Minibinder designs against a BFN domain-containing protein

The target was a BFN domain-containing protein from unclassified Armatimonadota, possibly a single domain of it. All structures and binding outcomes here are computed predictions, and none comes from an assay.

Target sequence: MGELVEVQVEGVFAAENNGNISRFVLVTDGERRLPIMIGPYEASAISLALEGTHPDRPMTHDLLRNIVDKLGATLTRVVIDDLWNGTYYAKLYFRTDKEEMEIDSRPSDAIALSIRFGSTILVSDGILETGLEE

Starting design: EEEEDLEELFEGFFAPAKKVGKGTFRVSFTLPESVKKNEEKGLKALITLAKFLIKILRRDDDDDGDDDNEEAIEELEKILDYFEIKLKELRRRR

Predicted starting complex, target first:
């Protein structure tokens, strides 16, 4: 159990090399940075949320937010940590009338939802060692 | 006017596909407004991007038959050097 550090999304990136496309989202605490590999659908969901674009077609994450809202809950924070060999996992923390609920999630979905809710993104301090540091 | 728009900088290096060996290399991105408006924050993000891509390409470069990665790495190293110089220039104003 490591310390949790608040991070913000710094961008969504796609790199194409000889027809192979890798996509990732970058999060930072202002000093250290963590790239997280994501799929194309999740990259689109995060990009649209970052741009503030409201497409005519609701995306899955917009539907999820609407469902959560209608059920009287809100997403208070998400936590991202290393599961195994650089594979990350996330937990969503939803608050209802009296209690919080914890739901497992992919980091990409957690980030897409957190931007839509305006929720805090927390990352285990131990996995923030990548980026500008050597 | 002293501070450069990050999208202009990146457009010069990444927006069109670049030839690297027999293939092409291109990076696209979406940055939130807070990053676009803060050149230092954006440069740090782009520096991290370049370092991460170099790391990925070097892992894949164990194989003899993939010389295309070497040219992409070389381009990324030039871009990394340029952004680190720009970051140093920004920090001197402080």
């Amino acid at each position: 159990m490591g310390e949790l550090v608040e991070v913000q999304v710094e961008g969504v990136f796609a790199a194409e090399n000889n027809g192979n496309i890798s996509r990732f989202v970058l999060v930072t605490d202002g000093e250290r940075r963590l790239p997280i590999m994501i799929g194309p659908y999740e990259a689109s969901a995060i990009s649209l949320a970052l741009e503030g674009t409201h497409p005519d077609r609701p995306m899955t994450h917009d539907l999820l937010r609407n469902i959560v809202d209608k059920l009287g809950a809100t997403l208070t924070r998400v936590v991202i940590d290393d599961l195994w060999n650089g594979t990350y996992y996330a937990k969503l923390y939803f608050r209802t009338d009296k209690e919080e609920m914890e739901i497992d999630s992919r980091p990409s979905d957690a980030i897409a939802l957190s931007i839509r809710f305006g929720s805090t993104i927390l990352v285990s301090d131990g996995i923030l060692e990548t980026g500008l540091e050597e | 006017e002293e501070e450069e728009d990050l999208e202009e900088l990146f457009e010069g290096f990444f927006a069109p596909a670049k030839k690297v060996g027999k293939g092409t290399f291109r990076v696209s991105f979406t940055l939130p407004e807070s990053v676009k408006k803060n050149e230092e924050k954006g440069l740090k993000a782009l520096i991290t991007l370049a370092k991460f891509l170099i790391k990925i390409l070097r892992r894949d470069d164990d194989d003899d038959g993939d010389d295309d990665n070497e040219e992409a790495i070389e381009e990324l190293e030039k871009i990394l050097d340029y952004f680190e110089i720009k970051l140093k220039e920004l920090r001197r104003r402080r």

The starting design, a 94-residue minibinder, laid its second strand alongside a target strand. Binder Thr24, Arg26, Ser28 and Thr30 made backbone hydrogen bonds with target Asn18, Glu16, Ala14 and Val12, respectively. The binder's third helix lay across the neighbouring surface, which included target Phe13, Phe24, Leu26, Pro35 and Met37. Each design was made from, and compared with, the current lead, initially this starting design.

Design 1. The mutation was leucine in place of binder Phe25, a strand residue that rested against target Asn17. Predicted binding was essentially unchanged, and the starting design remained the current lead. Leucine only grazed target Ala15, Glu16 and Asn17, and hydrogen bonds from binder Thr24 to target Asn18 and binder Lys51 to target Leu132 disappeared. The aromatic ring apparently added little beside this polar stretch.

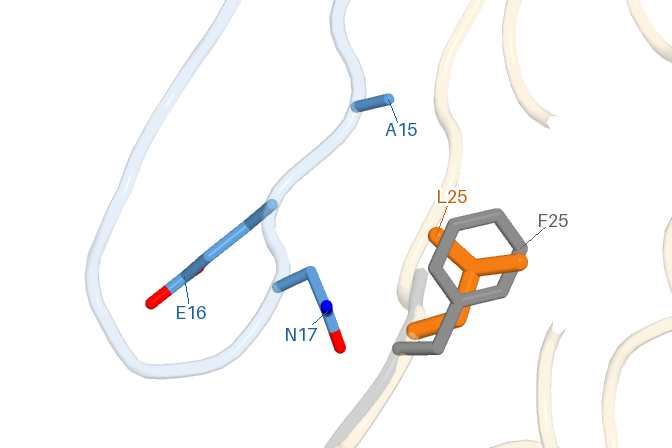
Leucine in place of binder Phe25 near target Ala15, Glu16 and Asn17, with the old side chain gray, the new one orange and target residues blue. These views use one predicted model apiece and draw its polar contacts as dashes; the description keeps to bonds found in a majority of the models.

Design 2. The binder received glutamine in place of Gly23, whose backbone hydrogen-bonded to target Asn18, and methionine in place of Phe52, which packed from the third helix against target Phe24, Pro35 and Met37. The pair brought no clear predicted gain or loss and was set aside. Gln23 hydrogen-bonded to target Asn17 and touched Asn18, while Met52 kept target Phe24 and Pro35 and traded Met37 for Leu132. A long, flexible hydrophobic side chain may stand in for the ring, though the mutations could have offset each other.

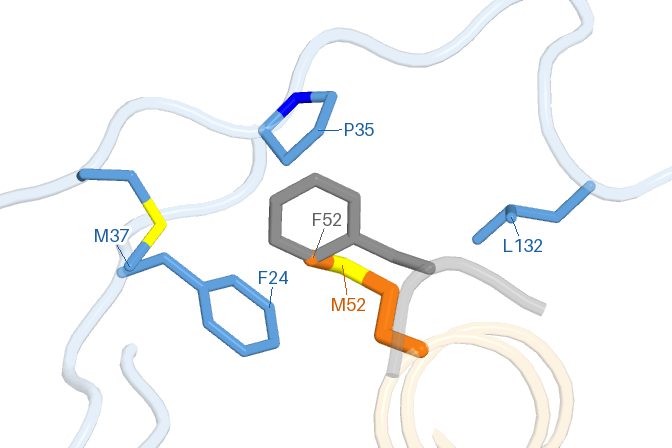
Methionine in place of binder Phe52, with target Phe24, Pro35, Met37 and Leu132.

Design 3. This design had glutamine in place of binder Leu31, a strand residue against target Phe13, and valine in place of binder Leu57, a third-helix residue against target Asn17. It was expected to be a weaker binder and was dropped. The model could not place it reliably on the target. An amide beside an aromatic ring, or a shorter, β-branched residue in a helix, could each have been responsible.

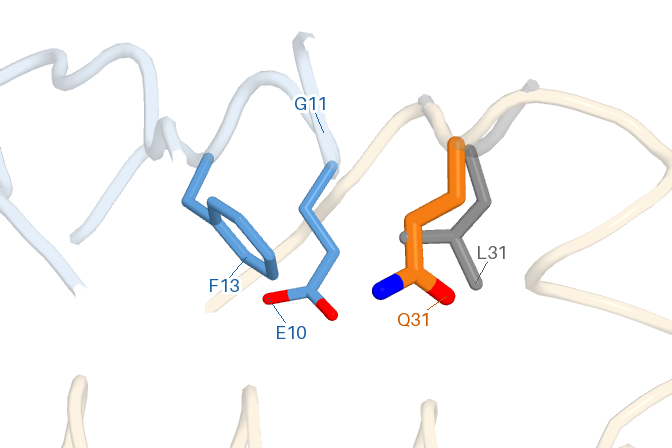
Glutamine in place of binder Leu31, with target Glu10, Gly11 and Phe13.

Design 4. Arginine went in place of binder Lys51, which reached from the third helix to touch target Leu132 and hydrogen-bond to its backbone. The prediction hardly moved, so lysine stayed. Arginine merely brushed Leu132, suggesting that the hydrogen bond near the target's C-terminus was dispensable.

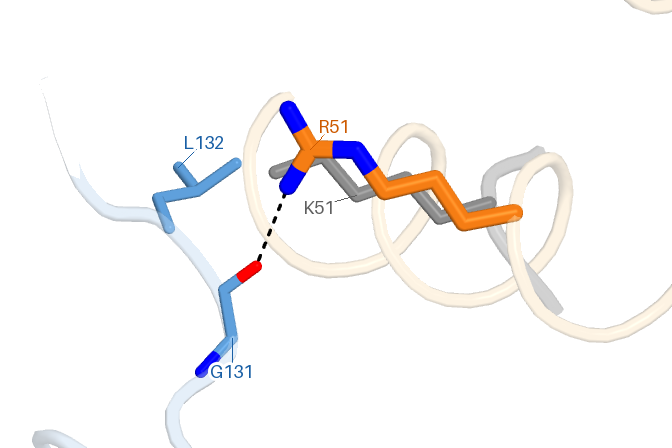
Arginine in place of binder Lys51, with target Gly131 and Leu132.

Design 5. The mutation was valine in place of binder Ala72, in the fourth helix and only marginally in contact with target Asn17. The result was a predicted gain, and this design became the current lead. Valine was just as marginal. Elsewhere, binder Leu53 lost contact with target Phe24, and binder Lys44 came close to the like charge of target Arg33. These contacts did not explain the gain.

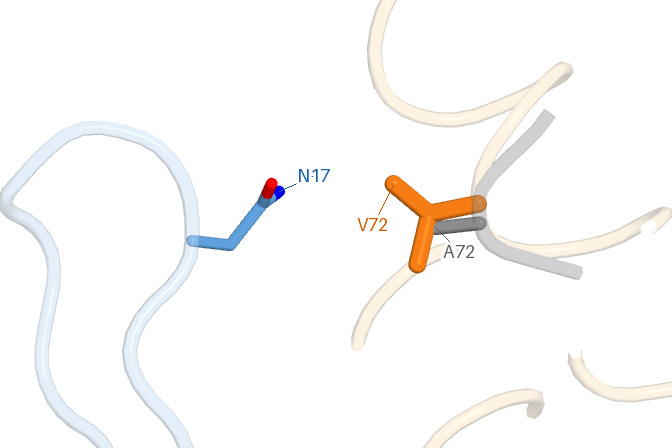
Valine in place of binder Ala72, with target Asn17.

Design 6. The binder's third helix took tyrosine in place of Lys41, which grazed target Glu10 and Arg33, and threonine in place of Lys44, which lay against target Arg33. A large predicted loss followed, and neither was kept. No dependable bound arrangement emerged. Removing positive charge near Arg33 might have seemed useful, but the lysines may have complemented nearby acidic residues or supported the helix. The two effects could not be separated.

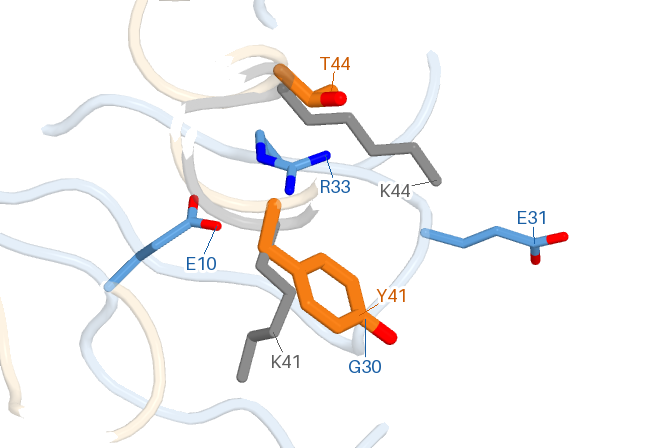
Tyrosine in place of binder Lys41 and threonine in place of Lys44, with target Glu10, Gly30, Glu31 and Arg33.

Design 7. Serine went in place of binder Pro32, in the loop after the second strand and against target Glu10, and tyrosine in place of binder Leu57, by then barely reaching target Asn17. This was expected to be a much stronger binder and took over as the current lead. Ser32 hydrogen-bonded to the backbone of target Val9 and Glu10, including a backbone-to-backbone bond with Glu10, and Tyr57 packed against Asn17. Serine has the backbone NH that proline lacks, plus a hydroxyl, so it plausibly extended the strand pairing. Neither mutation was tried alone, so the credit belongs to the pair.

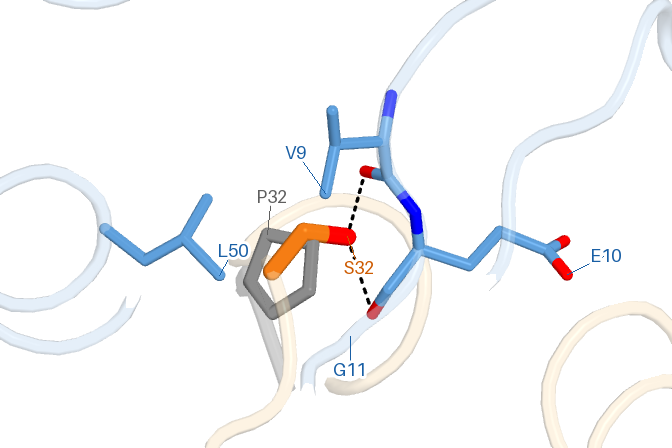
Serine in place of binder Pro32, with target Val9, Glu10, Gly11 and Leu50.

Design 8. The mutation was aspartate in place of binder Phe29, which packed from the paired strand against target Phe13. It was expected to hurt badly and was discarded. The model gave no trustworthy placement of the binder. A small, charged side chain that forms strands poorly was probably an unsuitable replacement for a ring in this hydrophobic spot.

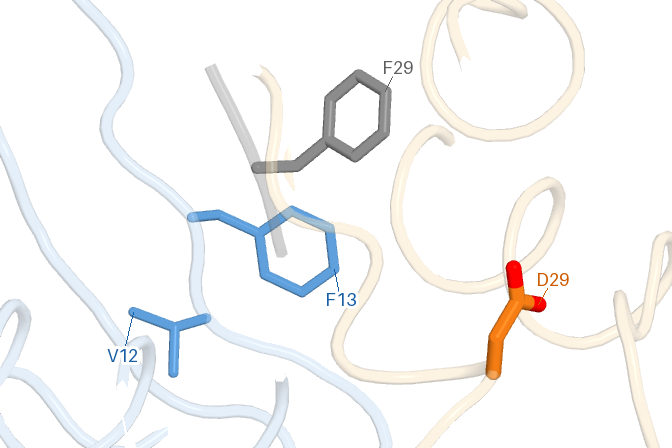
Aspartate in place of binder Phe29, laid onto the earlier design's pose, with target Val12 and Phe13.

Design 9. Leucine in place of binder Phe25, which still rested on target Asn17, was tried in the current lead. Predicted binding stayed level, and phenylalanine was retained. Leucine just reached target Glu16, binder Lys55 picked up target Leu132, and binder Phe10 and Val27 lost target Phe13. As in design 1, the ring seemed optional.

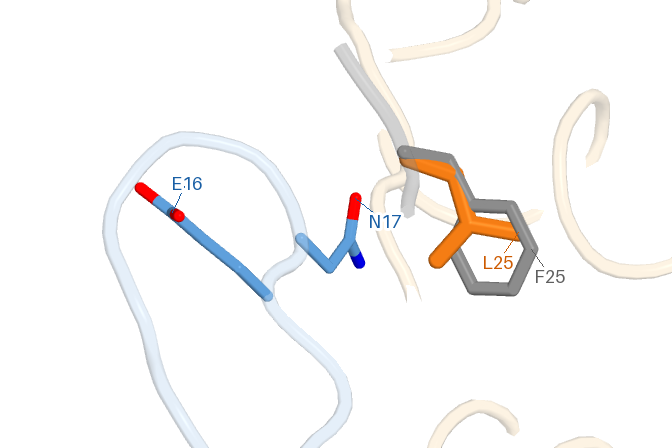
Leucine in place of binder Phe25, with target Glu16 and Asn17.

Design 10. The paired strand took asparagine in place of binder Arg26, backbone-bonded to target Glu16, and tyrosine in place of binder Thr30. That threonine paired with target Val12, hydrogen-bonded to Ser47 and nestled against Ser47, Leu50 and Glu51 on a target helix. The predicted loss was large, leaving the current lead unchanged. Both backbone pairings survived, but Tyr30 lacked the Ser47 hydrogen bond and the Leu50 contact, and binder Thr48 lost target Leu26. Tyrosine may have been too bulky beside the helix, although asparagine, a poor strand former, could also have contributed.

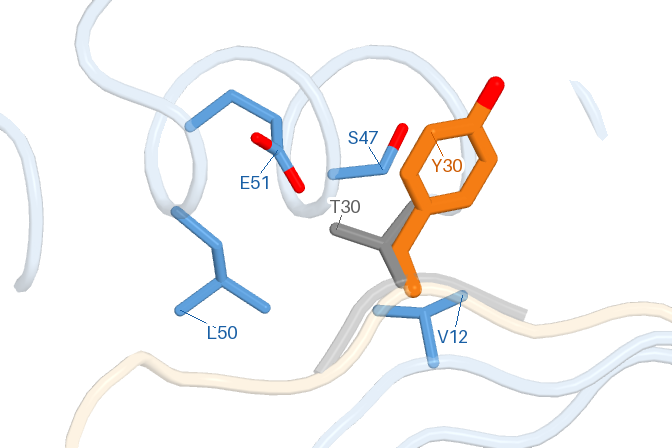
Tyrosine in place of binder Thr30, with target Val12, Ser47, Leu50 and Glu51.

Design 11. Alanine went in place of binder Leu49, which packed from the third helix against target Phe13 and Phe24. The mutation was expected to help, and the design became the current lead. Alanine still touched both rings, while binder Leu46 gained target Phe13 and binder Leu53 regained target Phe24. Binder Phe10 and Val27 lost Phe13, and binder Thr30 lost its hydrogen bond to target Ser47. The smaller side chain probably let the helix settle so that its neighbours shared the aromatic surface.

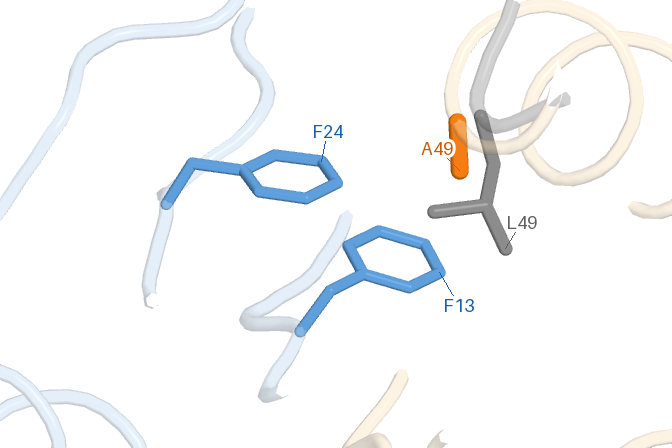
Alanine in place of binder Leu49, with target Phe13 and Phe24.

Design 12. The mutation was threonine in place of binder Ala45, a third-helix residue that skimmed target Glu10, Phe13, Leu26 and Arg33. It made no real difference to predicted binding and was not adopted. Threonine hydrogen-bonded to Glu10 and packed against Glu10 and Phe13. Its lower helix propensity may have cancelled the value of those contacts.

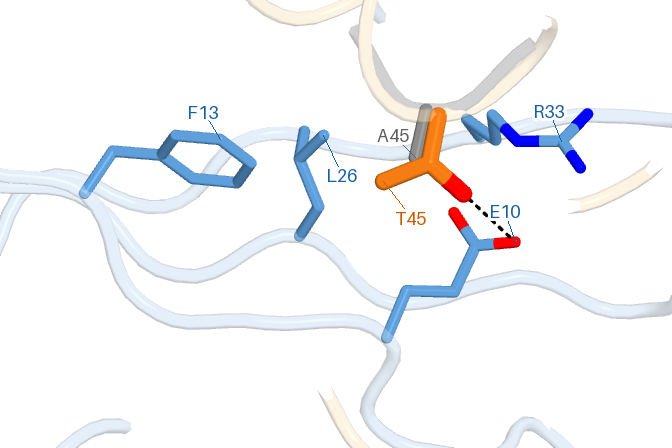
Threonine in place of binder Ala45, with target Glu10, Phe13, Leu26 and Arg33.

Design 13. Arginine went in place of binder Lys41, which was loosely in touch with target Glu10 and Arg33. The design was expected to bind about as well as the current lead, which stood. Arginine formed a salt bridge with Glu10 but also approached the positive Arg33, so attraction and repulsion may have balanced.

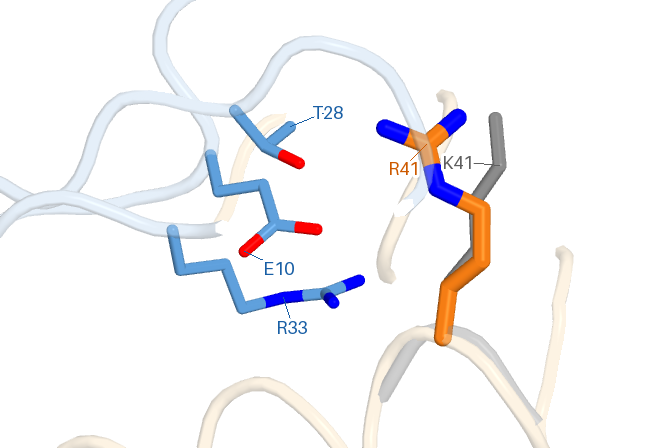
Arginine in place of binder Lys41, with target Glu10, Thr28 and Arg33.

Design 14. Arginine in place of binder Lys41, near target Glu10 and Arg33, was combined with leucine in place of binder Phe52, which covered target Phe24, Pro35 and Met37. The combination gave a predicted loss and was rejected. Arg41 only grazed target Glu10 and Thr28, Leu52 kept Phe24 and Pro35 but not Met37, and binder Ser32 lost a hydrogen bond to the target's Glu10 backbone. Since arginine alone had been neutral, leucine was the likelier cause. Methionine in design 2 had also given up Met37 but reached Leu132, so leucine may simply have covered too little surface.

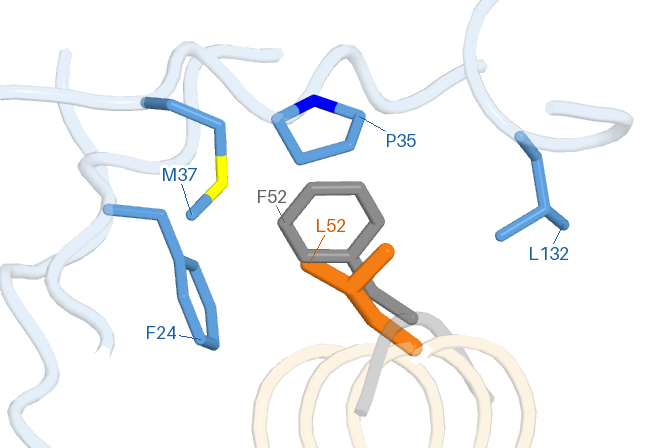
Leucine in place of binder Phe52, with target Phe24, Pro35, Met37 and Leu132.

Design 15. Aspartate in place of binder Phe29, the partner of target Phe13, was tried in the current lead. The design was expected to be a far weaker binder and was not kept. Asp29 stayed against Phe13, but binder Thr24 lost its backbone pairing with target Asn18, binder Phe25 left target Asn17, and binder Thr30 left target Leu50. A carboxylate against the ring seemed to unsettle the whole strand, consistent with design 8.

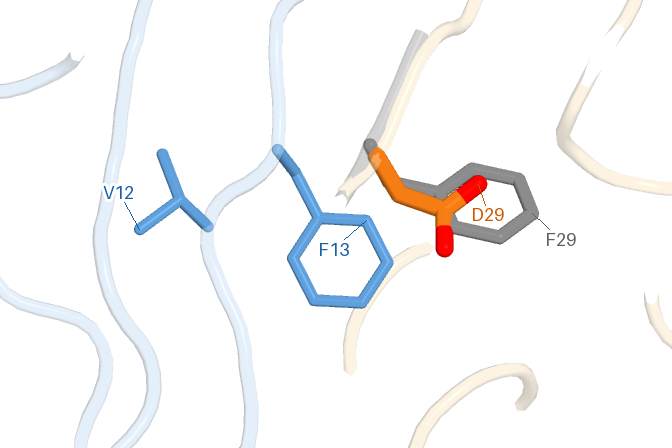
Aspartate in place of binder Phe29, with target Val12 and Phe13.

Design 16. The binder received leucine in place of Phe25, which rested on target Asn17, and valine in place of Asn69, which hydrogen-bonded to the same residue from the fourth helix. Predicted binding was comparable, and the current lead held. Leu25 brushed target Glu16, and Val69 made no lasting target contact. Binder Thr24 exchanged its backbone pairing with target Asn18 for a hydrogen bond to Asn17, suggesting an adaptable edge.

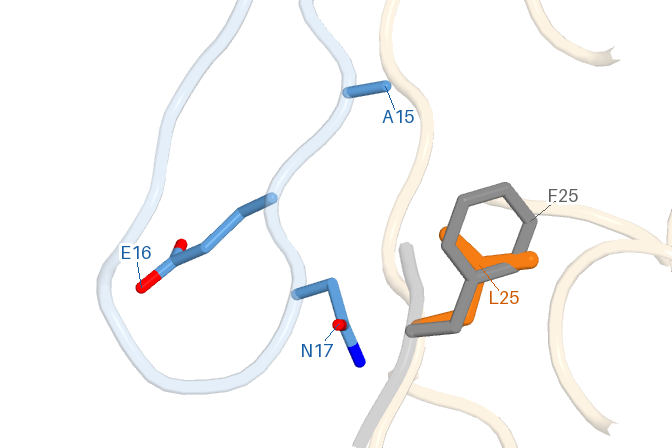
Leucine in place of binder Phe25, with target Ala15, Glu16 and Asn17.

The best design overall was design 11, carrying serine in place of Pro32, alanine in place of Leu49, tyrosine in place of Leu57 and valine in place of Ala72. It was expected to be a much stronger binder than the start, and its interface was modelled with confidence.

Final design: EEEEDLEELFEGFFAPAKKVGKGTFRVSFTLSESVKKNEEKGLKALITAAKFLIKIYRRDDDDDGDDDNEEVIEELEKILDYFEIKLKELRRRR

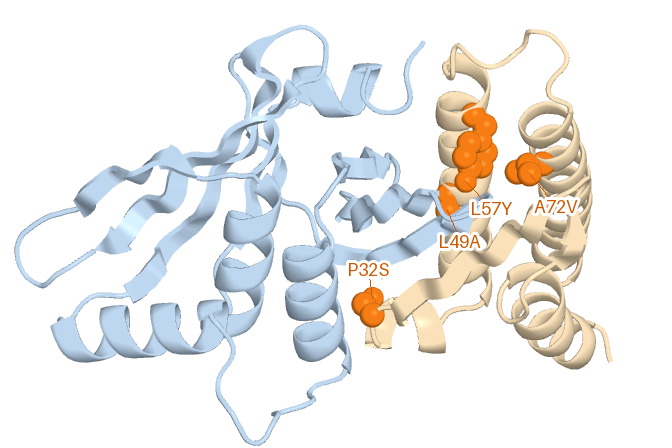
The whole final complex, with the target pale blue, the binder pale orange and side chains that differ from the start as orange spheres.

The predictions favored a binder strand paired along target Val12 to Asn18, with serine at binder position 32 extending the hydrogen bonds to target Val9 and Glu10. That serine came with tyrosine at 57, against target Asn17. Along the binder strand, they favored a hydrophobic ring at 29 against target Phe13 and a compact threonine at 30 beside the target helix. In the third helix, they favored a small residue at 49, flanked by leucines at 46 and 53, over target Phe13 and Phe24. Position 52 suited a large hydrophobic side chain across target Phe24, Pro35 and Met37. Valine was preferred at 72 for unclear reasons.

Binder positions 25, 45 and 51 tolerated the substitutions tried, and added polar contacts at 41 or 45 brought no predicted gain. The clearest thing to avoid was aspartate at 29, with leucine at 52 a probable liability. The predictions also disfavored glutamine at 31 with valine at 57, tyrosine at 41 with threonine at 44, and asparagine at 26 with tyrosine at 30, each known only as a pair.